Computed effects of sequential mutations in a three-helix minibinder against a winged helix transcriptional regulator

A tryptophan is the most distinctive residue of the site described here: a broad aromatic side chain on a strand, with a phenylalanine nearby and both acidic and basic residues around it. The site belongs to a winged helix family transcriptional regulator from the Terrabacteria group, and the sequence shown may be one domain of that protein. Winged helix proteins of this kind typically bind DNA.

Target sequence: MEAPMAEILVLSAHIRIDFALDGVWRGRRFIPLPARTWAILAYLARHPNTVIANDQLLAVGWPGEPHVPDDLGRHIHRIRQAVEPHPHHPQRVLTYRTVGYCLRIPSTQAPFVS

The binder is a 79-residue minibinder that meets the target through its first and third helices.

Starting binder sequence: SEEEIEDLKNLYKAVKRKLKTLFKRARKDKKVIKRLKKEFKKLTKEADKRFKNGDDDPKKIKGIIARLLKIKKELDAQQ

The two are predicted to dock like this:
Amino acid sequence: MEAPMAEILVLSAHIRIDFALDGVWRGRRFIPLPARTWAILAYLARHPNTVIANDQLLAVGWPGEPHVPDDLGRHIHRIRQAVEPHPHHPQRVLTYRTVGYCLRIPSTQAPFVS
Amino acid sequence: SEEEIEDLKNLYKAVKRKLKTLFKRARKDKKVIKRLKKEFKKLTKEADKRFKNGDDDPKKIKGIIARLLKIKKELDAQQ
């Protein structure tokens, strides 16, 4: 079985991503995320410091669906509400215009290096 | 401590809420889902009673939460 720390990614003293419960702790308050929103965040969190293309995030959020996804921005907005200290000034979930999005974490906490 | 109990209570509430959602959407093996739901109801009834009665034994609360998280893992496979 995998180590227990693979179930929590700490973003700060107060903000932690919980892979067991599919959501985010802000202090002692748990913010659950809807399934599609969670799938997108979880993928970003498992590939931190890497720009993930819009097409990849759409495939993760809408598996097997040919739907044109004008909703990606809405899901990113909701993710920012959960993981950003200041959601209208994002410093963790960054937009790379026309390309995709990246979850930034300190290099010492990145779960994958490649 | 009182802070540890409050943290466990918040964790329990989060696990309980997540399991309720997963049971609502589970569709695969009816026998497995029914068994898991029966155990879920038993564990939540015990946890709710302990919190209501002011039982501050963190070891017992942690044990209940661990069993609920095991149910979550099995129930994820039933989606």

All structures here are modelled, and each stated effect on binding reflects a computed judgement of the interface, not a laboratory measurement. Whether any of these designs binds in reality is unknown.

The tryptophan is target W25. In the starting model, binder N10, L11 and A14 on helix 1 lie against it, and A14 also touches target F30. Toward one end of the helix, binder E3 and D7 form salt bridges with target R28. Toward the other, V15 contacts target L21, and K18 pairs with target D22. From helix 3, K72 forms a salt bridge with the same D22, and its side chain hydrogen-bonds to the backbone of target A20. Each round below applies one or more mutations to the reference, the best design up to that point.

Round 1 introduces V15K in the middle of helix 1. The mutation is predicted to be deleterious, and the starting design remains the reference. V15 rests against target L21, an apolar contact. With lysine in its place, the model no longer settles on a dependable arrangement, so no new contacts can be read. A likely reason is that a charged side chain is a poor partner for leucine.

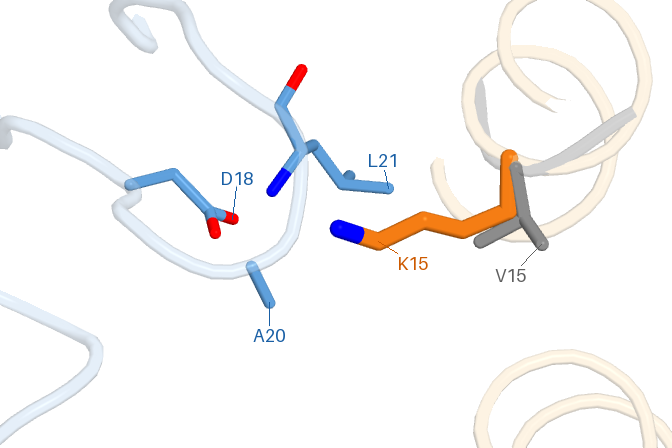
Close-up of V15K laid onto the earlier design's pose, with the old side chain in gray, the new one in orange and target residues D18, A20 and L21 in blue. Dashes in these pictures mark polar contacts in a single prediction; a bond that most other predictions lack is treated as absent in the text.

Round 2 introduces V15A at the same position. The modelled interface improves greatly, and the design with A15 becomes the reference. Alanine makes only slight contact with target L21, less than valine did, but binder L69 on helix 3 now lies against that leucine. The smaller side chain may leave room for this contact. One less favorable feature also appears: binder D76 comes near target D22, which carries the same negative charge.

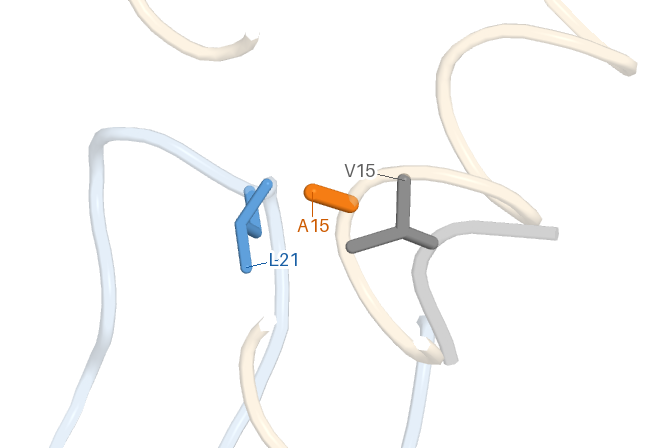
Close-up of V15A, with target residue L21 drawn.

Round 3 introduces K72R on helix 3. This is predicted to be strongly deleterious, so the reference is unchanged. The contacts do not show why. R72 keeps everything listed for K72: the side-chain hydrogen bond to the backbone of target A20, the packing against A20 and the salt bridge with target D22. The N10 side chain even gains a hydrogen bond to the backbone of target R28, and D76 no longer sits near D22. Arginine preserves the positive charge but is bulkier than lysine, and that difference may matter here.

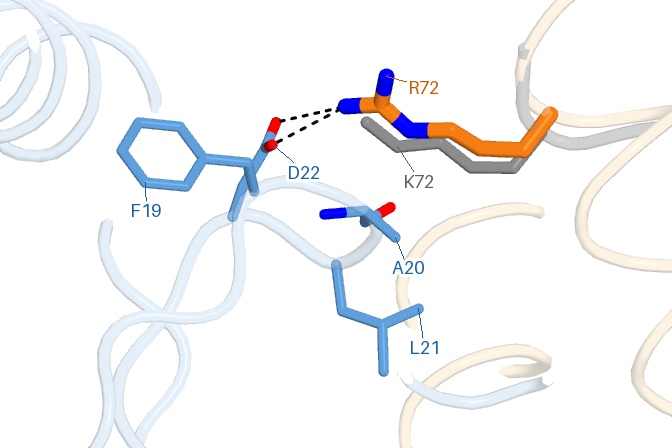
Close-up of K72R, with target residues F19, A20, L21 and D22 drawn.

Round 4 introduces N10A on helix 1. The resulting design is expected to be a stronger binder and becomes the reference, now carrying A10 and A15. N10 lies against target W25; A10 keeps that contact and adds one with target R28. The backbone of binder E3 also gains a hydrogen bond to R28. The improvement may reflect the removal of a polar side chain from beside a large aromatic one.

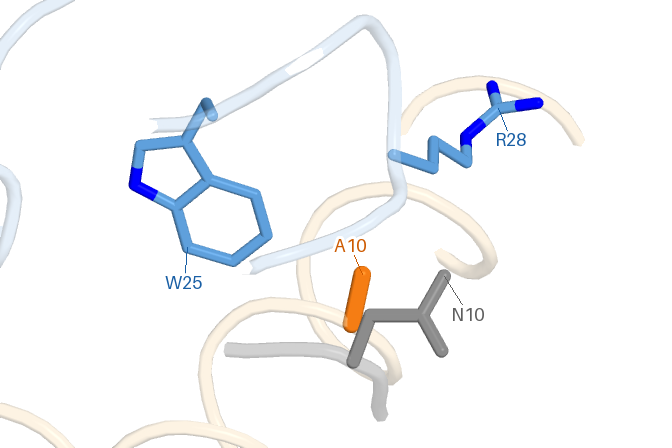
Close-up of N10A, with target residues W25 and R28 drawn.

Round 5 introduces A14D, one helical turn further along. A large predicted loss follows, and the mutation is not carried forward. A14 sits against target W25 and F30, the two aromatic residues of the site. With aspartate there, the model gives no reliable placement of the side chain against the target. The probable cause is a negative charge set against an apolar, aromatic surface.

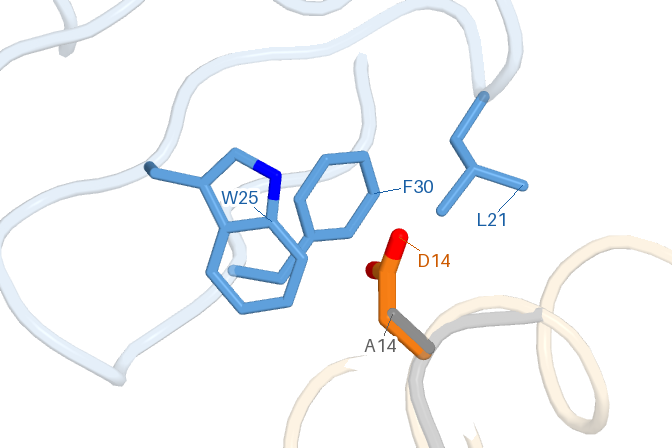
Close-up of A14D laid onto the earlier design's pose, with target residues L21, W25 and F30 drawn.

Round 6 introduces Q79A at the very end of the binder chain. It is predicted to weaken binding, and the reference stands. Neither Q79 nor A79 has a lasting contact with the target, so the interface offers no explanation for the loss.

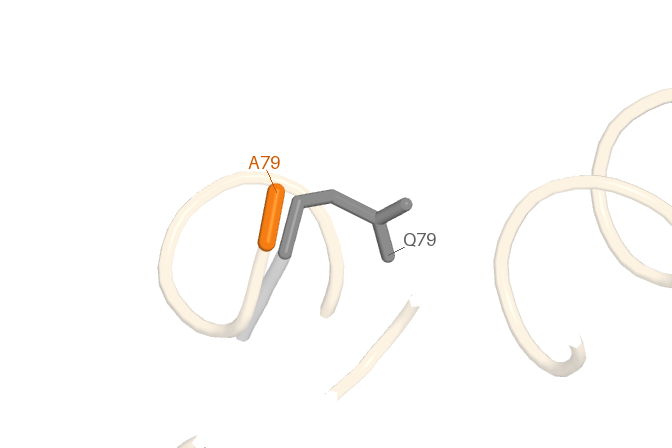
Close-up of Q79A, where no target residue is close enough to be drawn.

Round 7 combines E3A + L11R + A14K, all on helix 1. Together they are predicted to be strongly deleterious, and none is kept. In the reference, the E3 backbone hydrogen-bonds to target R28, L11 lightly touches target P4, L21 and W25, and A14 lies against W25 and F30. The triple mutant has no trustworthy modelled interface to compare with this. Two new positive charges near apolar and aromatic residues could plausibly be costly, but the round cannot divide the loss among the three mutations.

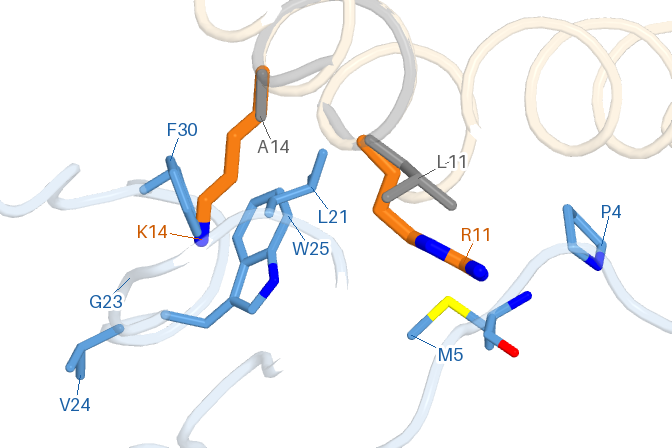
Close-up of L11R and A14K laid onto the earlier design's pose, with target residues P4, M5, L21, G23, V24, W25 and F30 drawn.

Round 8 introduces K73R on helix 3, next to K72. The change is predicted to be neutral, and the reference keeps its lysine. Neither side chain has a steady contact with the target, and both are positively charged, which fits the absence of an effect.

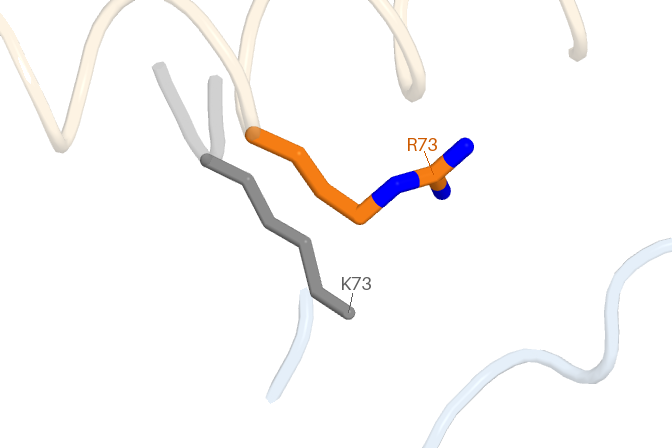
Close-up of K73R, where no target residue is close enough to be drawn.

Round 9 returns to K72R, now in the reference that also carries A10. Again the modelled interface deteriorates badly, and K72 stays. R72 retains the hydrogen bond to the A20 backbone, the packing on A20 and the salt bridge with D22. This time L69 loses its contact with target L21, while D76 moves away from D22. The lost leucine contact might contribute, but it was not among the changes in round 3, so it cannot account for both results. The shared cause remains unresolved.

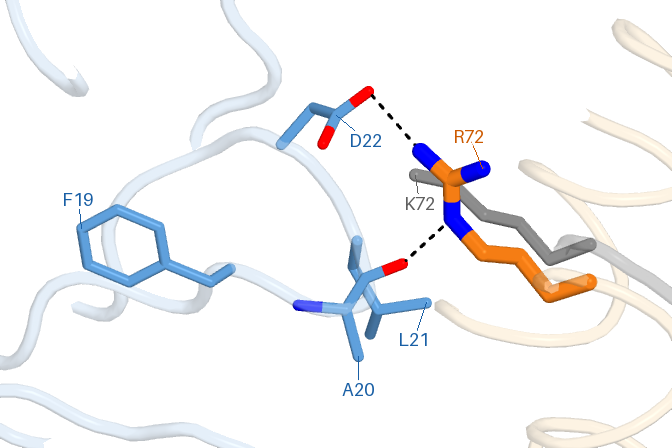
Close-up of K72R in the later reference, with target residues F19, A20, L21 and D22 drawn.

Round 10 combines E3Q + R17Y + K18L on helix 1. The set is expected to give a much weaker binder, and the reference is retained. Before the change, the E3 backbone hydrogen-bonds to target R28, R17 has no steady target contact, and K18 touches target L21 and D22 while forming a salt bridge with D22. Afterwards, no dependable interface is modelled. Leucine cannot replace the charge that K18 offers D22, which may be part of the reason, though the three effects are not separated.

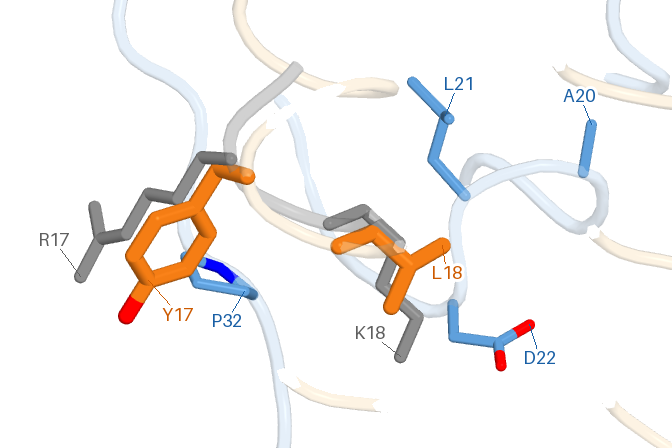
Close-up of K18L and R17Y, with target residues A20, L21, D22 and P32 drawn.

Round 11 combines E6L + L11Y on helix 1 with D29N in a loop. The combination is predicted to be beneficial, and all three mutations enter the reference. E6 lies against target R28, and L6 does the same. L11 makes only light contact with P4, L21 and W25, whereas Y11 packs against target A3, D18, L21 and W25 and hydrogen-bonds to D18. Residue 29 has no steady target contact in either form. Elsewhere, E3 gains a salt bridge with R28, D7 reaches target M1, and A15 sits more firmly against L21. Tyrosine pairs an aromatic ring with a polar hydroxyl, which suits this mixed surroundings, but the gain belongs to the set and not demonstrably to any one member.

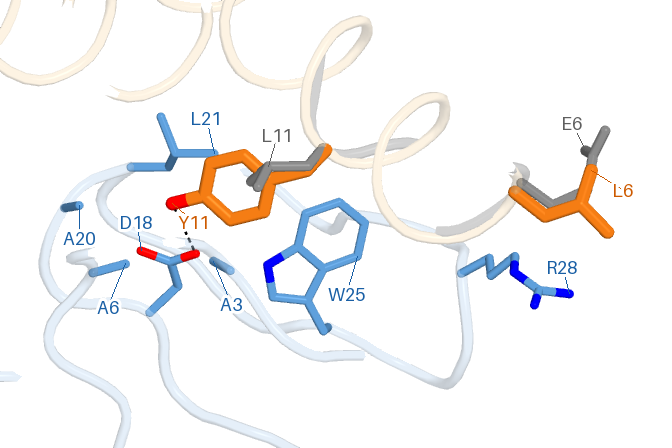
Close-up of L11Y and E6L, with target residues A3, A6, D18, A20, L21, W25 and R28 drawn.

Round 12 introduces E3R near the start of helix 1. It is predicted to be neutral, so E3 stays in the reference. That result is surprising from the contacts alone. E3 has both a backbone hydrogen bond and a salt bridge to target R28; R3 has neither and places a second positive charge close by. The E3 contacts may therefore count for little in this prediction.

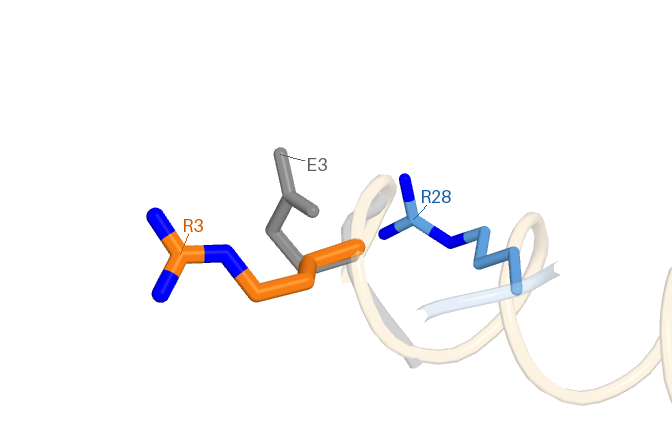
Close-up of E3R, with target residue R28 drawn.

Round 13 combines D7Y + K18Y + K72Y, spread over helices 1 and 3. A large predicted loss results, and the reference is unchanged. D7 touches target M1 and forms a salt bridge with R28, while K18 and K72 both form salt bridges with D22. The triple mutant yields no modelled interface that can be relied on. Tyrosine is uncharged at ordinary pH, so all three charge pairings would be given up at once; which of them matters most is not shown.

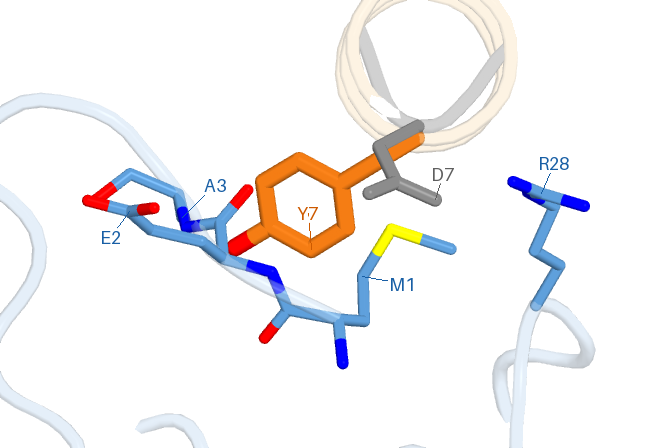
Close-up of D7Y laid onto the earlier design's pose, with target residues M1, E2, A3 and R28 drawn.

Round 14 introduces Y11V, replacing the tyrosine on helix 1. The mutation is predicted to weaken binding, and Y11 is kept. V11 still meets target A3 and W25, but the packing on D18 and L21 disappears, as does the hydrogen bond to D18. Contacts from A15 to L21 and from L69 to target A6 are lost too. Valine is smaller and has no hydroxyl, which probably explains much of the difference.

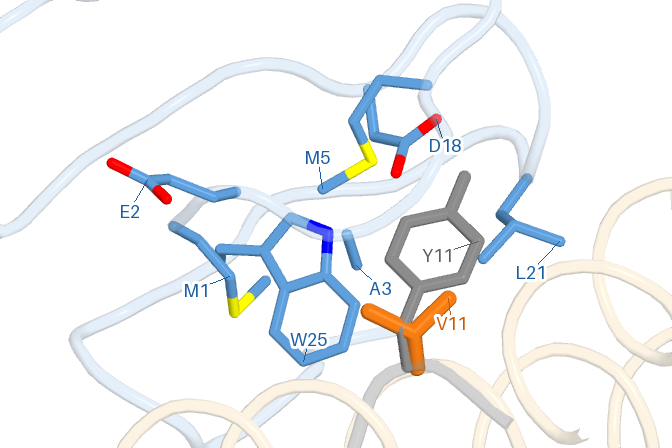
Close-up of Y11V, with target residues M1, E2, A3, M5, D18, L21 and W25 drawn.

Round 15 introduces L69F on helix 3. It is predicted to be deleterious, and L69 remains. The leucine touches target A6, A20 and L21; the phenylalanine keeps A20 and L21 but not A6. The whole modelled pose also shifts, and with it go the contacts of D7 with M1 and A15 with L21, along with the packing of Y11 on D18. The larger ring may be too bulky for this place.

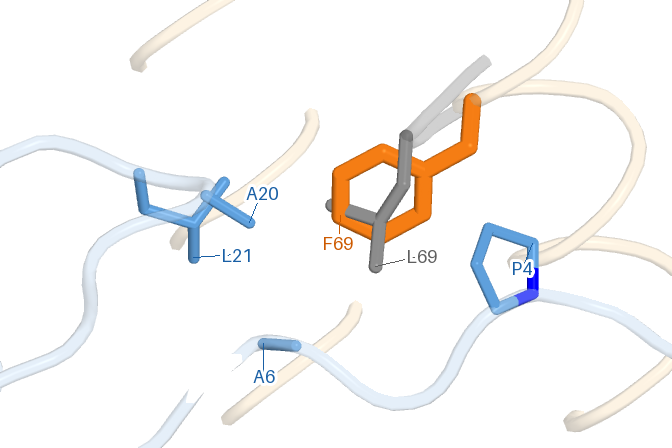
Close-up of L69F, with target residues P4, A6, A20 and L21 drawn.

Round 16 introduces A15G on helix 1. The predicted effect is neutral, and the reference keeps A15. Glycine touches target L21 only lightly where alanine packs against it, while L69 picks up a contact with target M5. The new contact may offset the weakened one.

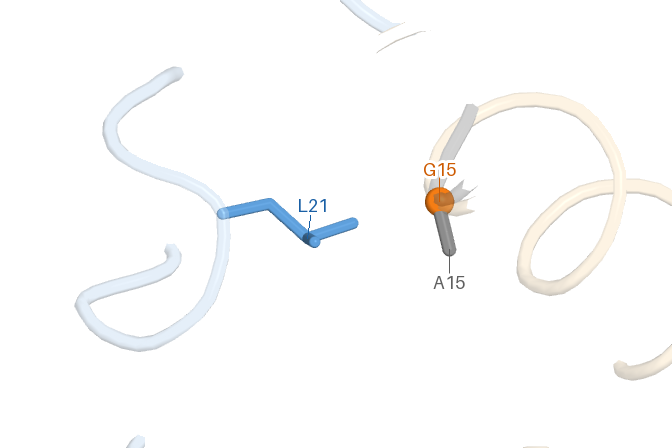
Close-up of A15G, with target residue L21 drawn.

Round 17 introduces A14P on helix 1. The modelled interface deteriorates, and A14 is retained. P14 still lies against target W25 and F30, so the direct contacts survive. The losses are elsewhere: the E3 backbone hydrogen bond to R28, the L6 contact with R28 and the A10 contact with W25. Proline fits poorly within a helix, and a disturbed helix 1 could account for these changes.

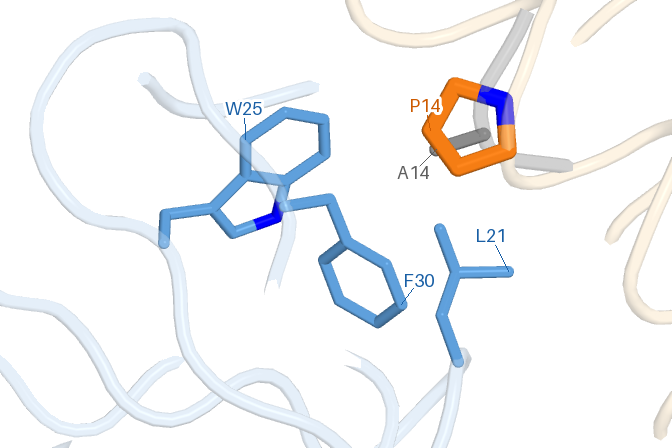
Close-up of A14P, with target residues L21, W25 and F30 drawn.

The best design overall is therefore the reference established in round 11. It differs from the start by E6L, N10A, L11Y, V15A and D29N, and it is predicted to be a far stronger binder than the starting design.

Final binder sequence: SEEEILDLKAYYKAAKRKLKTLFKRARKNKKVIKRLKKEFKKLTKEADKRFKNGDDDPKKIKGIIARLLKIKKELDAQQ

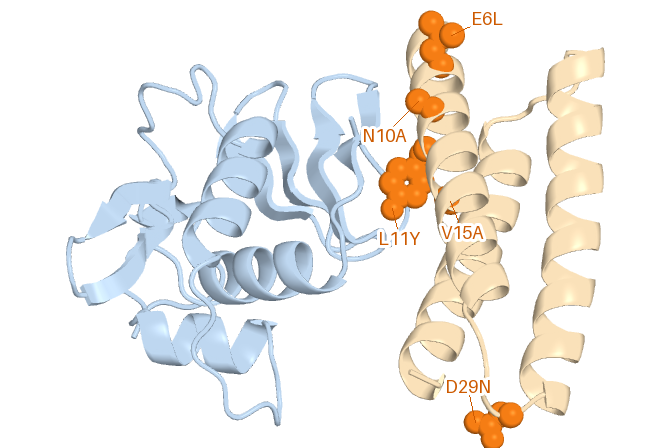
The whole final complex, with the target in pale blue, the binder in pale orange and the side chains that differ from the start shown as orange spheres.

Taken together, the predictions favor a binder whose first helix presents small, apolar side chains to the aromatic part of the target. At position 14, facing W25 and F30, alanine is preferred: aspartate and proline are both predicted to do harm, and lysine appears only in an unfavorable combination. At position 10, beside W25, alanine is favored over asparagine. At position 15, near L21, alanine is favored over valine, glycine is about as good as alanine, and lysine is disfavored. Position 11 seems to want a tyrosine that can reach W25, L21 and D18. It arrived with two other mutations, but its replacement by valine alone is predicted to cost binding.

Around D22, the predictions favor positively charged side chains. Position 72 calls for lysine specifically, since arginine is strongly disfavored in two backgrounds despite keeping the same direct contacts. K18 also pairs with D22, though its replacements were tried only alongside other mutations, so its own importance is likely but not isolated. D76 lies near D22 with a like charge, and no round tests a change there. On helix 3, position 69 favors leucine over phenylalanine.

Near R28, the evidence is softer. D7 offers a matching negative charge, but it was changed only in a combination. L6 came in with a favorable set and has no test of its own. Position 3 tolerates arginine, so an acidic residue there does not appear essential. What the predictions most clearly advise against is placing charge against W25, F30 or L21, adding bulk at position 69, and assuming that arginine can stand in for lysine at position 72.